# Mutating an antibody Fv against a CsbD-like protein

The surface this antibody covers is part helix and part loop. Charged side chains stand beside small residues on one helical face, and the neighbouring loops offer amide side chains and exposed backbone. It belongs to a CsbD-like domain-containing protein from Alphaproteobacteria.

Target sequence: MSKEPGWDAKAIGEIAARQYGNFNKMFEQHGWPERGQDMMRKVQTRVKEQYGSIAAFVEKHKAGQ

Starting Fv: VH: QVQLVQSGAEVKKPGASVKVSCKAFGYTFTDGLIHWVRQAPGQGLEWVGWILPSRGTTNYAQKFQGRVTMTRDTSISTAYMELSRLRSDDTAVYYCARLAYLQEALDIWGQGTMVTVSS VL: DIQMTQSPSSVSASVGDRVTIACRASESVHETVNWYQQRPGKAPQLLIYAADDLHSGVPSRFSGSGSGTDFTLTINSLQPEDFATYYCQQYNNYPLTFGGGTKLEIK

Modelled complex:
């Protein structure tokens, strides 16, 4: 089953806003050093490294559903 | 094509409340945050807060906490900002704007709603 | 709160000039700075995001630079339509804050 185009950017962006405030705060809370530019690509890289996949990250952050 | 359209100008007395609407066109309303930013006459821009349309989650500037309520109705692609206990220094143009997640920037702005608070 | 200080508050320049507008943050904001253009009577429009990336459709005569606390917006070869007020905005921490604006007047 394929996901809709852009689902990962939306899912990550919503979680970052809802759980952390923005990407900067998400990175700060995870101890990830990146800031500023190209944050969507950087967050995808870090999420895959730490959670194994974007889907796994989304599953772990379903709070409030 | 992509646009945010706001409700019309309001004139209020001190102590009243105002509710401004912001309707999205040309994109999926739940695909980005809606921010509210105000501008007093001849002054700069001041962030009021944001709402996440998909869940209704909000984040308010502390200055407005307790006086502002942001809501949305996803069935009509519309966000709302209500400001209560108005005072003269709330006189401003109130803008809604979409945050694009990729850019982390306000890439689409409404035309603004003038709210005038006078006795 | 992070204070964003813009300078100058206003500038007069001629068509074809190079104009530089500065923005300083009260603490490091890395590259989390956007620039907006506001023409008289209009809503702001996104010009530059992430300190130096041009928003789609923005003419190449606009450029941004900076990191940390010091940021600049540069307009090369000023055009009549560039008469506007320019705002920087940080998104490192909430509340989001804007600079006080720089009004660019065309001689």
């Amino acid at each position: 089953m394929s996901k809709e185009p852009g689902w990962d950017a939306k899912a990550i962006g919503e979680i970052a806003a809802r759980q952390y405030g923005n990407f900067n705060k998400m990175f700060e809370q995870h101890g990830w050093p990146e800031r500023g530019q190209d944050m969507m690509r950087k967050v995808q890289t870090r999420v895959k490294e730490q959670y194994g996949s974007i889907a796994a990250f989304v599953e772990k952050h379903k709070a409030g559903q | 094509q992509v646009q945010l359209v706001q409700s019309g100008a309001e004139v209020k007395k001190p102590g009243a409340s105002v509710k401004v609407s912001c309707k999205a066109f040309g994109y999926t309303f739940t695909d980005g945050l809606i921010h509210w930013v105000r501008q007093a006459p001849g002054q700069g821009l001041e962030w009021v807060g944001w709402i996440l349309p998909s869940r209704g989650t909000t984040n308010y500037a502390q200055k407005f906490q307790g006086r502002v309520t942001m809501t949305r109705d996803t069935s009509i692609s519309t966000a709302y900002m209500e400001l209560s206990r108005l005072r003269s220094d709330d006189t401003a143009v109130y803008y809604c704007a979409r945050l694009a997640y990729l850019q982390e920037a306000l890439d689409i702005w409404g035309q603004g709603t003038m709210v005038t608070v006078s006795s | 709160d992070i204070q964003m200080t813009q300078s100058p508050s206003s500038v007069s320049a001629s068509v074809g000039d190079r104009v530089t507008i500065a923005c300083r943050a009260s603490e490091s904001v890395h590259e989390t700075v956007n620039w907006y253009q506001q023409r008289p009577g209009k809503a702001p429009q996104l010009l530059i995001y992430a300190a130096d990336d041009l928003h789609s459709g923005v003419p190449s005569r606009f450029s941004g630079s900076g990191s940390g606390t010091d940021f600049t917006l540069t307009i090369n070869s000023l055009q009549p339509e560039d008469f506007a007020t320019y705002y920087c905005q940080q998104y490192n921490n909430y509340p989001l804050t804007f600079g006080g604006g720089t009004k660019l007047e065309i001689k």

All structures and binding effects described here are computed, not measured. Binder residues carry H: for the heavy chain or L: for the light chain, target residues have no prefix, and numbering is sequential along each chain. Each design is built on and compared with the template, the best design so far.

## H:R55->Y

Problem: What happens when tyrosine replaces this CDR-H2 arginine?

Solution: The design scores about level with the template, which stays. H:R55 lies against the target's R18, bringing like charges together. Tyrosine keeps the packing without the charge, but that alone brings no clear gain.

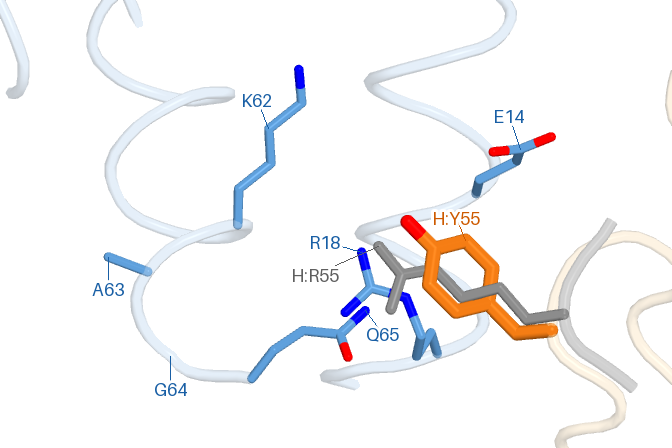
H:R55->Y near E14 and R18, with the old side chain gray, the new one orange and target residues blue. Dashes in these pictures mark polar contacts in a single prediction; the description keeps to bonds found in a majority of the models.

## H:L52->K/H:S54->V

Problem: How does CDR-H2 fare with lysine for leucine and valine for serine?

Solution: It scores far below the template. H:L52 rests against E14 and R18, and H:S54 hydrogen-bonds to E14. The variant cannot be placed reliably, so a positive charge near R18 and the missing hydroxyl are only possible causes.

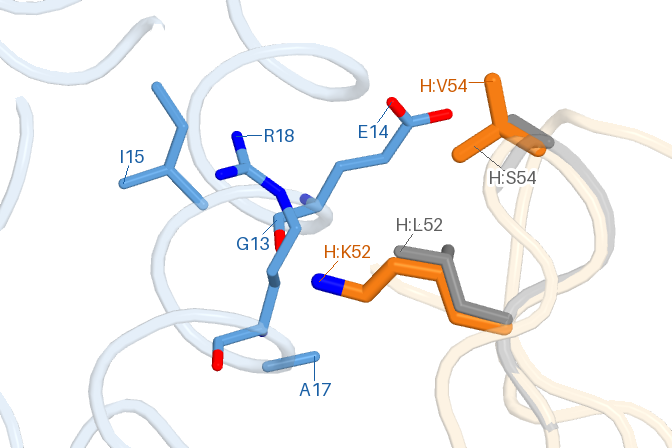
H:L52->K/H:S54->V laid onto the template's pose, beside target E14, A17 and R18.

## H:S54->G

Problem: What if that serine alone changes, to glycine?

Solution: The mutation is predicted to impair binding. No dependable pose emerges, but glycine lacks the hydroxyl that bonds to E14 and may also loosen the loop.

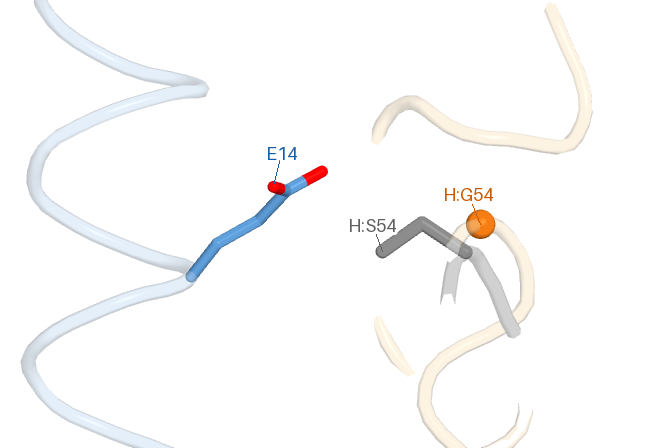
H:S54->G beside target E14.

## H:R55->Y/H:T57->D

Problem: What does the CDR-H2 tyrosine do when paired with a nearby aspartate?

Solution: The pair scores above the template and replaces it. H:T57 only grazes R18, whereas H:D57 lies against it and forms a salt bridge, with H:Y55 packing alongside. Since the tyrosine alone changes little, the aspartate probably drives the gain, perhaps helped by the removal of the neighbouring positive charge.

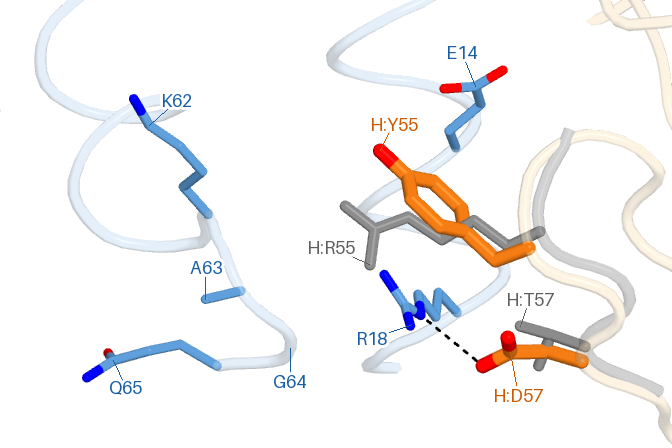
H:R55->Y/H:T57->D near target E14 and R18.

## H:W50->L

Problem: How does leucine compare with tryptophan at the start of CDR-H2?

Solution: Leucine scores below the template. The broad tryptophan ring covers the small A17, while leucine makes no lasting target contact, probably for lack of reach. New packing of H:Y55 against E14 and L:T32 against N24 does not compensate.

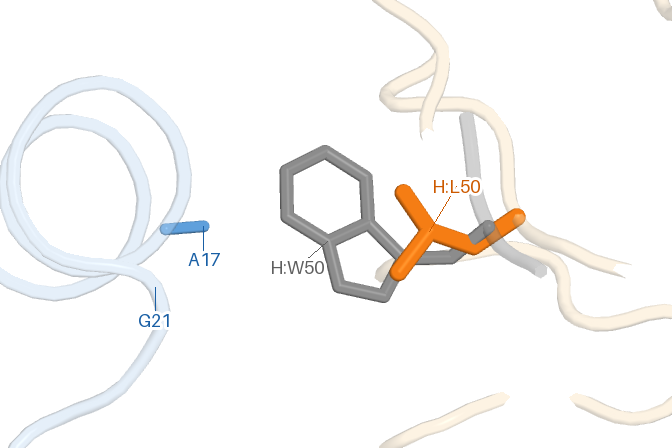
H:W50->L with target A17 and G21.

## H:Y55->D

Problem: What follows from turning the CDR-H2 tyrosine into another aspartate?

Solution: Predicted binding weakens. H:D55 trades packing against R18 for a salt bridge to it. Some contacts form elsewhere, but H:L33 and H:W50 leave A17, and H:T30 loses its hydrogen bond to K10. The added charge pair seems to come at the cost of the wider fit along the helix.

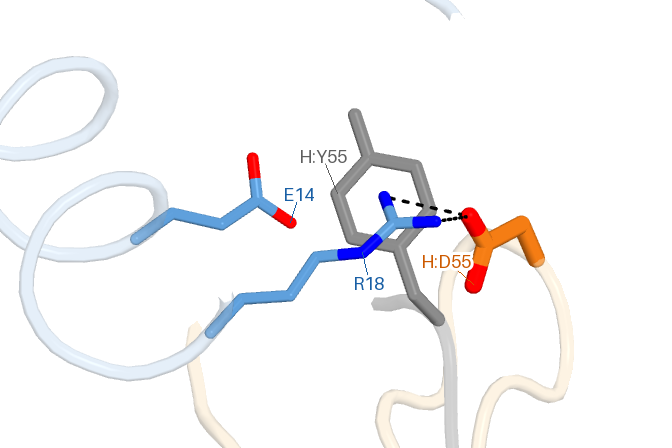
H:Y55->D beside target E14 and R18.

## L:D52->L

Problem: What if a CDR-L2 aspartate becomes leucine?

Solution: This is predicted to improve binding and is carried forward. A hydrogen bond to Q37 gives way to packing against it, which may suit because leucine is less costly than a carboxylate to remove from water. Elsewhere H:Y55 reaches E14 and H:D31 meets P5, although it also nears the like-charged E4.

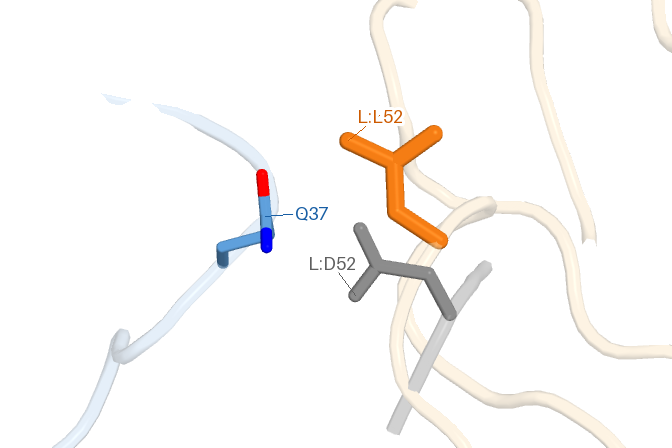
L:D52->L beside target Q37.

## H:A100->N/H:Q103->I

Problem: How do asparagine and isoleucine fare together in CDR-H3?

Solution: The design scores above the template, and both mutations are kept. Neither original residue holds a steady target contact. H:N100 uses its longer, polar side chain position to hydrogen-bond to the K3 backbone, while H:I103 still has no consistent partner. The new bond is a plausible cause, but neither mutation is tested alone.

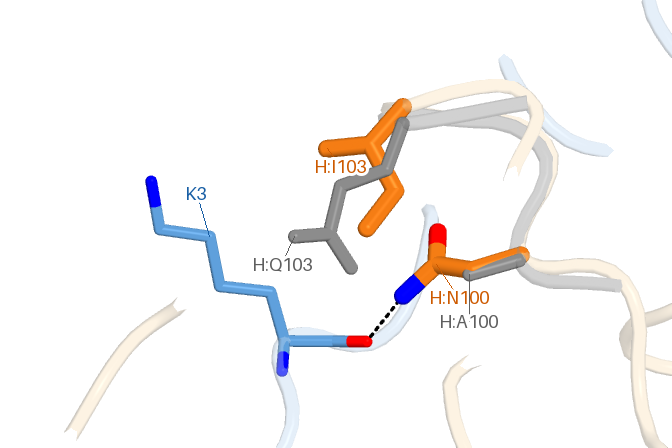
H:A100->N/H:Q103->I with target K3.

## H:N100->Y/L:N92->R

Problem: What comes of exchanging asparagines for tyrosine in CDR-H3 and arginine in CDR-L3?

Solution: Together they are predicted to impair binding. H:Y100 keeps the K3 backbone bond and adds packing against S2 and P5. L:R92 retains a backbone bond to N24, swaps the side-chain bond for packing, and forms a salt bridge with E28. L:D53 loses a hydrogen bond to Q37, but with so much gained, the contacts do not readily explain the result.

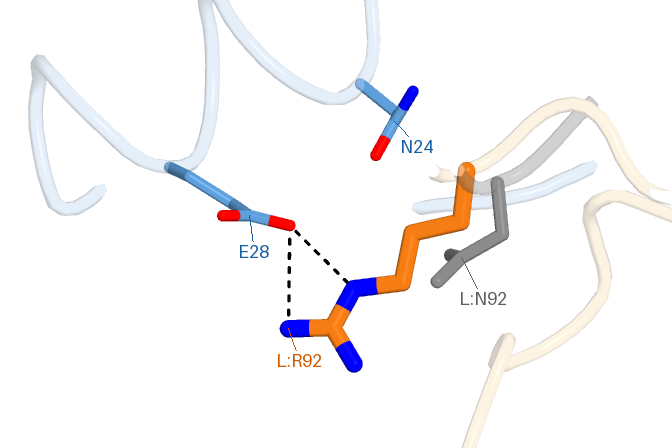
L:N92->R with target N24 and E28.

## H:E104->M/L:L52->Q

Problem: What about methionine in CDR-H3 with glutamine in CDR-L2?

Solution: This design falls far below the template. H:E104 sits against F23 and L:L52 against Q37, but the variant yields no trustworthy pose for comparison. Either mutation, or both, could be responsible.

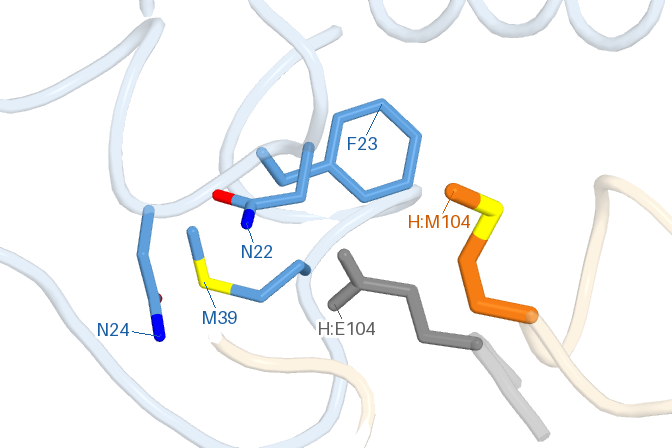
H:E104->M near target N22, F23, N24 and M39.

## H:E104->L

Problem: What if only that glutamate changes, to leucine?

Solution: The mutation is predicted to impair binding severely. Leucine still touches F23 and also reaches M39, yet the hydrogen bonds from the L:Y91 backbone to N22 and from L:N93 to K25 disappear. Glutamate's polar tip may help seat this stretch of the target against the light chain in a way that hydrophobic packing cannot.

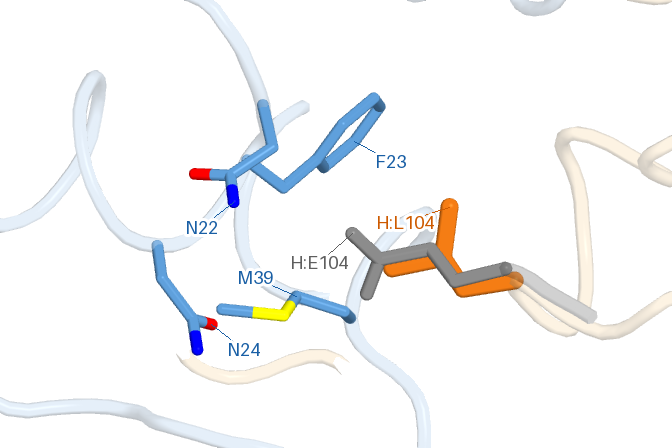
H:E104->L near target N22, F23, N24 and M39.

## L:E31->D

Problem: What is the effect of shortening this CDR-L1 acid?

Solution: The shorter version scores below the template. Glutamate rests against G36, and aspartate keeps that contact while adding hydrogen bonds to the backbone of G36 and Q37. These contacts leave the drop unexplained.

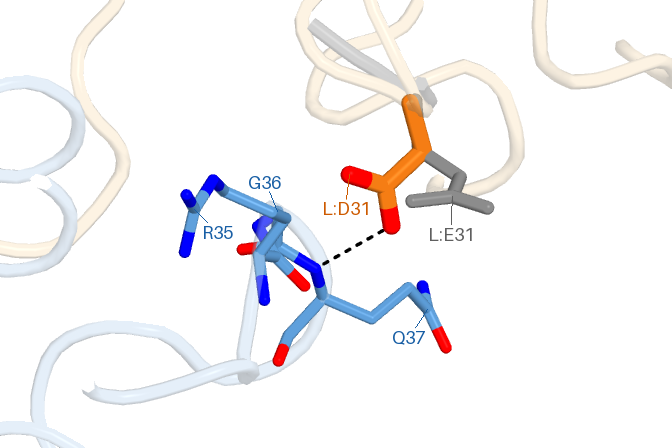
L:E31->D beside target R35, G36 and Q37.

## H:L102->D

Problem: How does aspartate fare in place of this CDR-H3 leucine?

Solution: It is predicted to impair binding. Leucine nestles among K3, P5 and M40, whereas aspartate merely brushes A9 and M40. Proline, methionine and the stem of lysine offer a largely nonpolar surface, probably a poor home for a short, charged group.

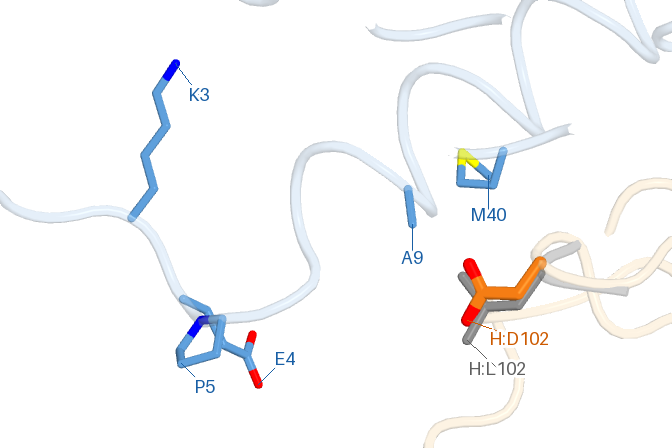
H:L102->D among target K3, P5, A9 and M40.

## L:T32->S

Problem: What happens when a CDR-L1 threonine loses its methyl group?

Solution: Predicted binding improves, and this design becomes the template. Threonine has no stable target contact, but serine hydrogen-bonds to N24, and neighbouring L:E31 gains a bond to the G36 backbone. Without the methyl, the hydroxyl may turn more freely toward its partner.

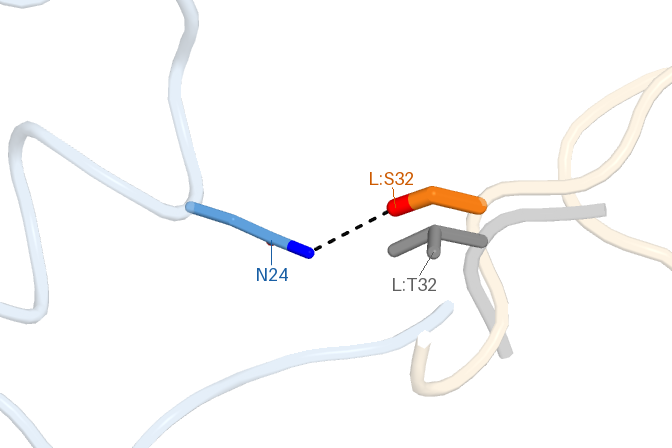
L:T32->S beside target N24.

## H:Y55->R/L:E31->T

Problem: What if arginine returns to CDR-H2 while threonine enters CDR-L1?

Solution: The combination scores below the template. H:R55 again puts positive charge against R18, and the H:D57 salt bridge is lost. L:T31 still touches G36 but lacks the bond to its backbone, and L:Y94 loses its bond to the G21 backbone. Both mutations may contribute.

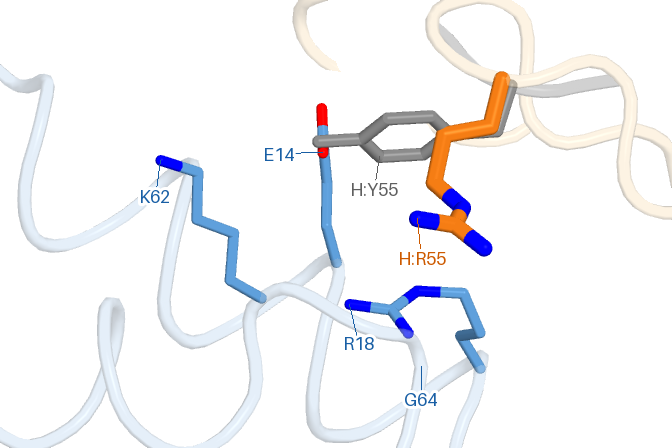
H:Y55->R near target E14 and R18.

## L:D53->H

Problem: How does histidine compare with this CDR-L2 aspartate?

Solution: Histidine is predicted to impair binding. It hydrogen-bonds to Q37 where aspartate packs, and L:E31 now touches Q37 too. Across the interface, however, H:R98 loses its salt bridge to E4, and H:D31 parts from both E4 and P5. The local gain may shift the target's N-terminal loop away from the heavy chain.

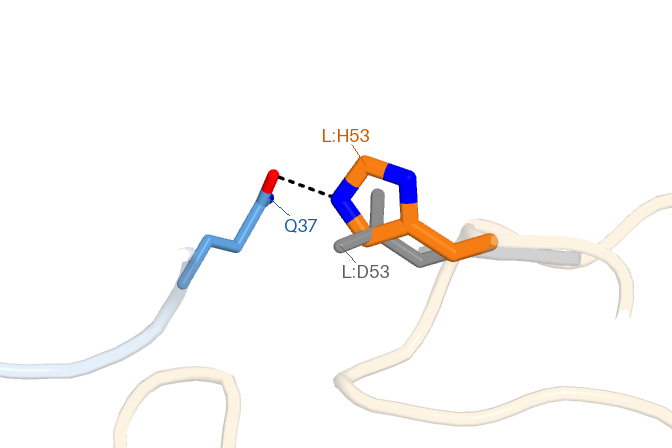
L:D53->H beside target Q37.

## H:L52->S/L:E31->D

Problem: What results from smaller side chains in both CDR-H2 and CDR-L1?

Solution: The design scores below the template. H:S52 keeps leucine's contact with R18 but not with E14, and L:D31 bonds to Q37 instead of the G36 backbone. Other contacts rearrange, with H:W50 moving from A17 to R18 and H:T30 releasing K10. L:E31->D also scores lower alone on an earlier template, so the serine's share is uncertain.

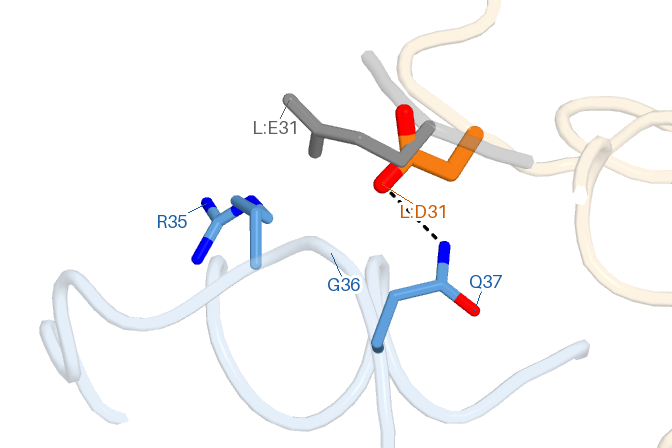
L:E31->D with target R35, G36 and Q37.

## H:Y55->S/H:E104->R

Problem: How do serine in CDR-H2 and a charge reversal in CDR-H3 fare?

Solution: Predicted binding falls steeply. In the template, H:Y55 lies against R18, while H:E104 packs against F23 and hydrogen-bonds to its backbone. The variant has no reliable pose. The drop matches the other designs that replace H:E104, though losing the tyrosine may add to it.

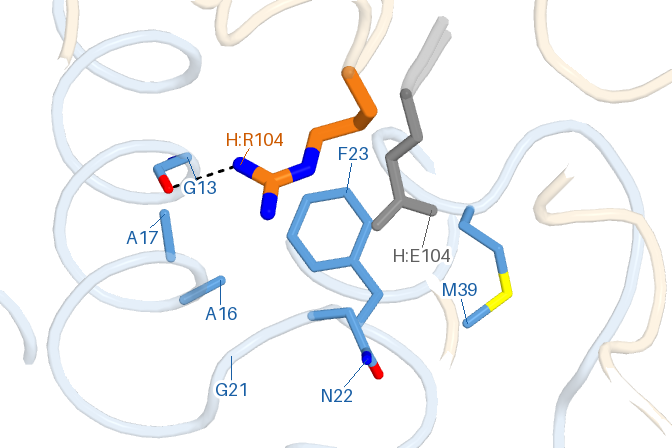
H:E104->R near target A17, N22, F23 and M39.

## The overall best design

The best design carries H:R55->Y/H:T57->D/H:A100->N/H:Q103->I/L:T32->S/L:D52->L and scores far above the starting Fv.

Final Fv: VH: QVQLVQSGAEVKKPGASVKVSCKAFGYTFTDGLIHWVRQAPGQGLEWVGWILPSYGDTNYAQKFQGRVTMTRDTSISTAYMELSRLRSDDTAVYYCARLNYLIEALDIWGQGTMVTVSS VL: DIQMTQSPSSVSASVGDRVTIACRASESVHESVNWYQQRPGKAPQLLIYAALDLHSGVPSRFSGSGSGTDFTLTINSLQPEDFATYYCQQYNNYPLTFGGGTKLEIK

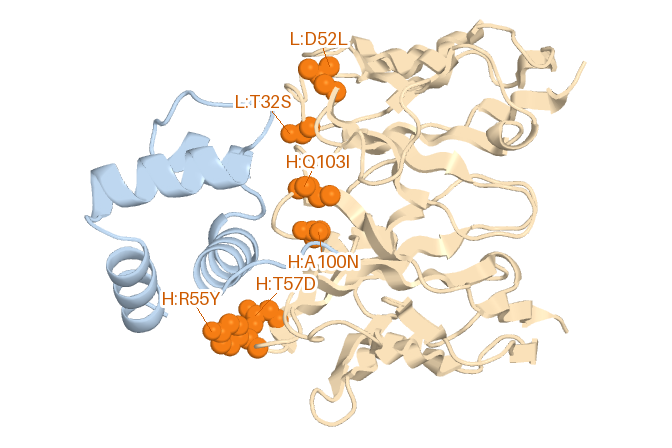
The final complex, with the target pale blue, the binder pale orange and side chains that differ from the start as orange spheres.

## What this target wants from a binder

Along the helix, the predictions favor a large aromatic at H:W50 over A17, a small hydroxyl at H:S54 for E14, and probably a nonpolar H:L52 between E14 and R18. Around R18, they favor an acid at H:D57 with an uncharged ring at H:Y55, rather than another charge there.

In CDR-H3, they favor a hydrophobic H:L102 against K3, P5 and M40, and H:N100 at the K3 backbone, a preference seen only together with H:I103. Glutamate at H:E104, beside F23, appears especially important, since every design replacing it scores far lower.

On the light chain, they favor a small hydroxyl at L:S32 for N24, a nonpolar L:L52 against Q37, and keeping the acids L:E31 and L:D53.

The predictions argue against shrinking H:W50, stripping the hydroxyl from H:S54 or putting an acid in place of H:L102. They also caution against judging a mutation by its new hydrogen bond or salt bridge alone, because several designs gain one, lose contacts elsewhere and score lower.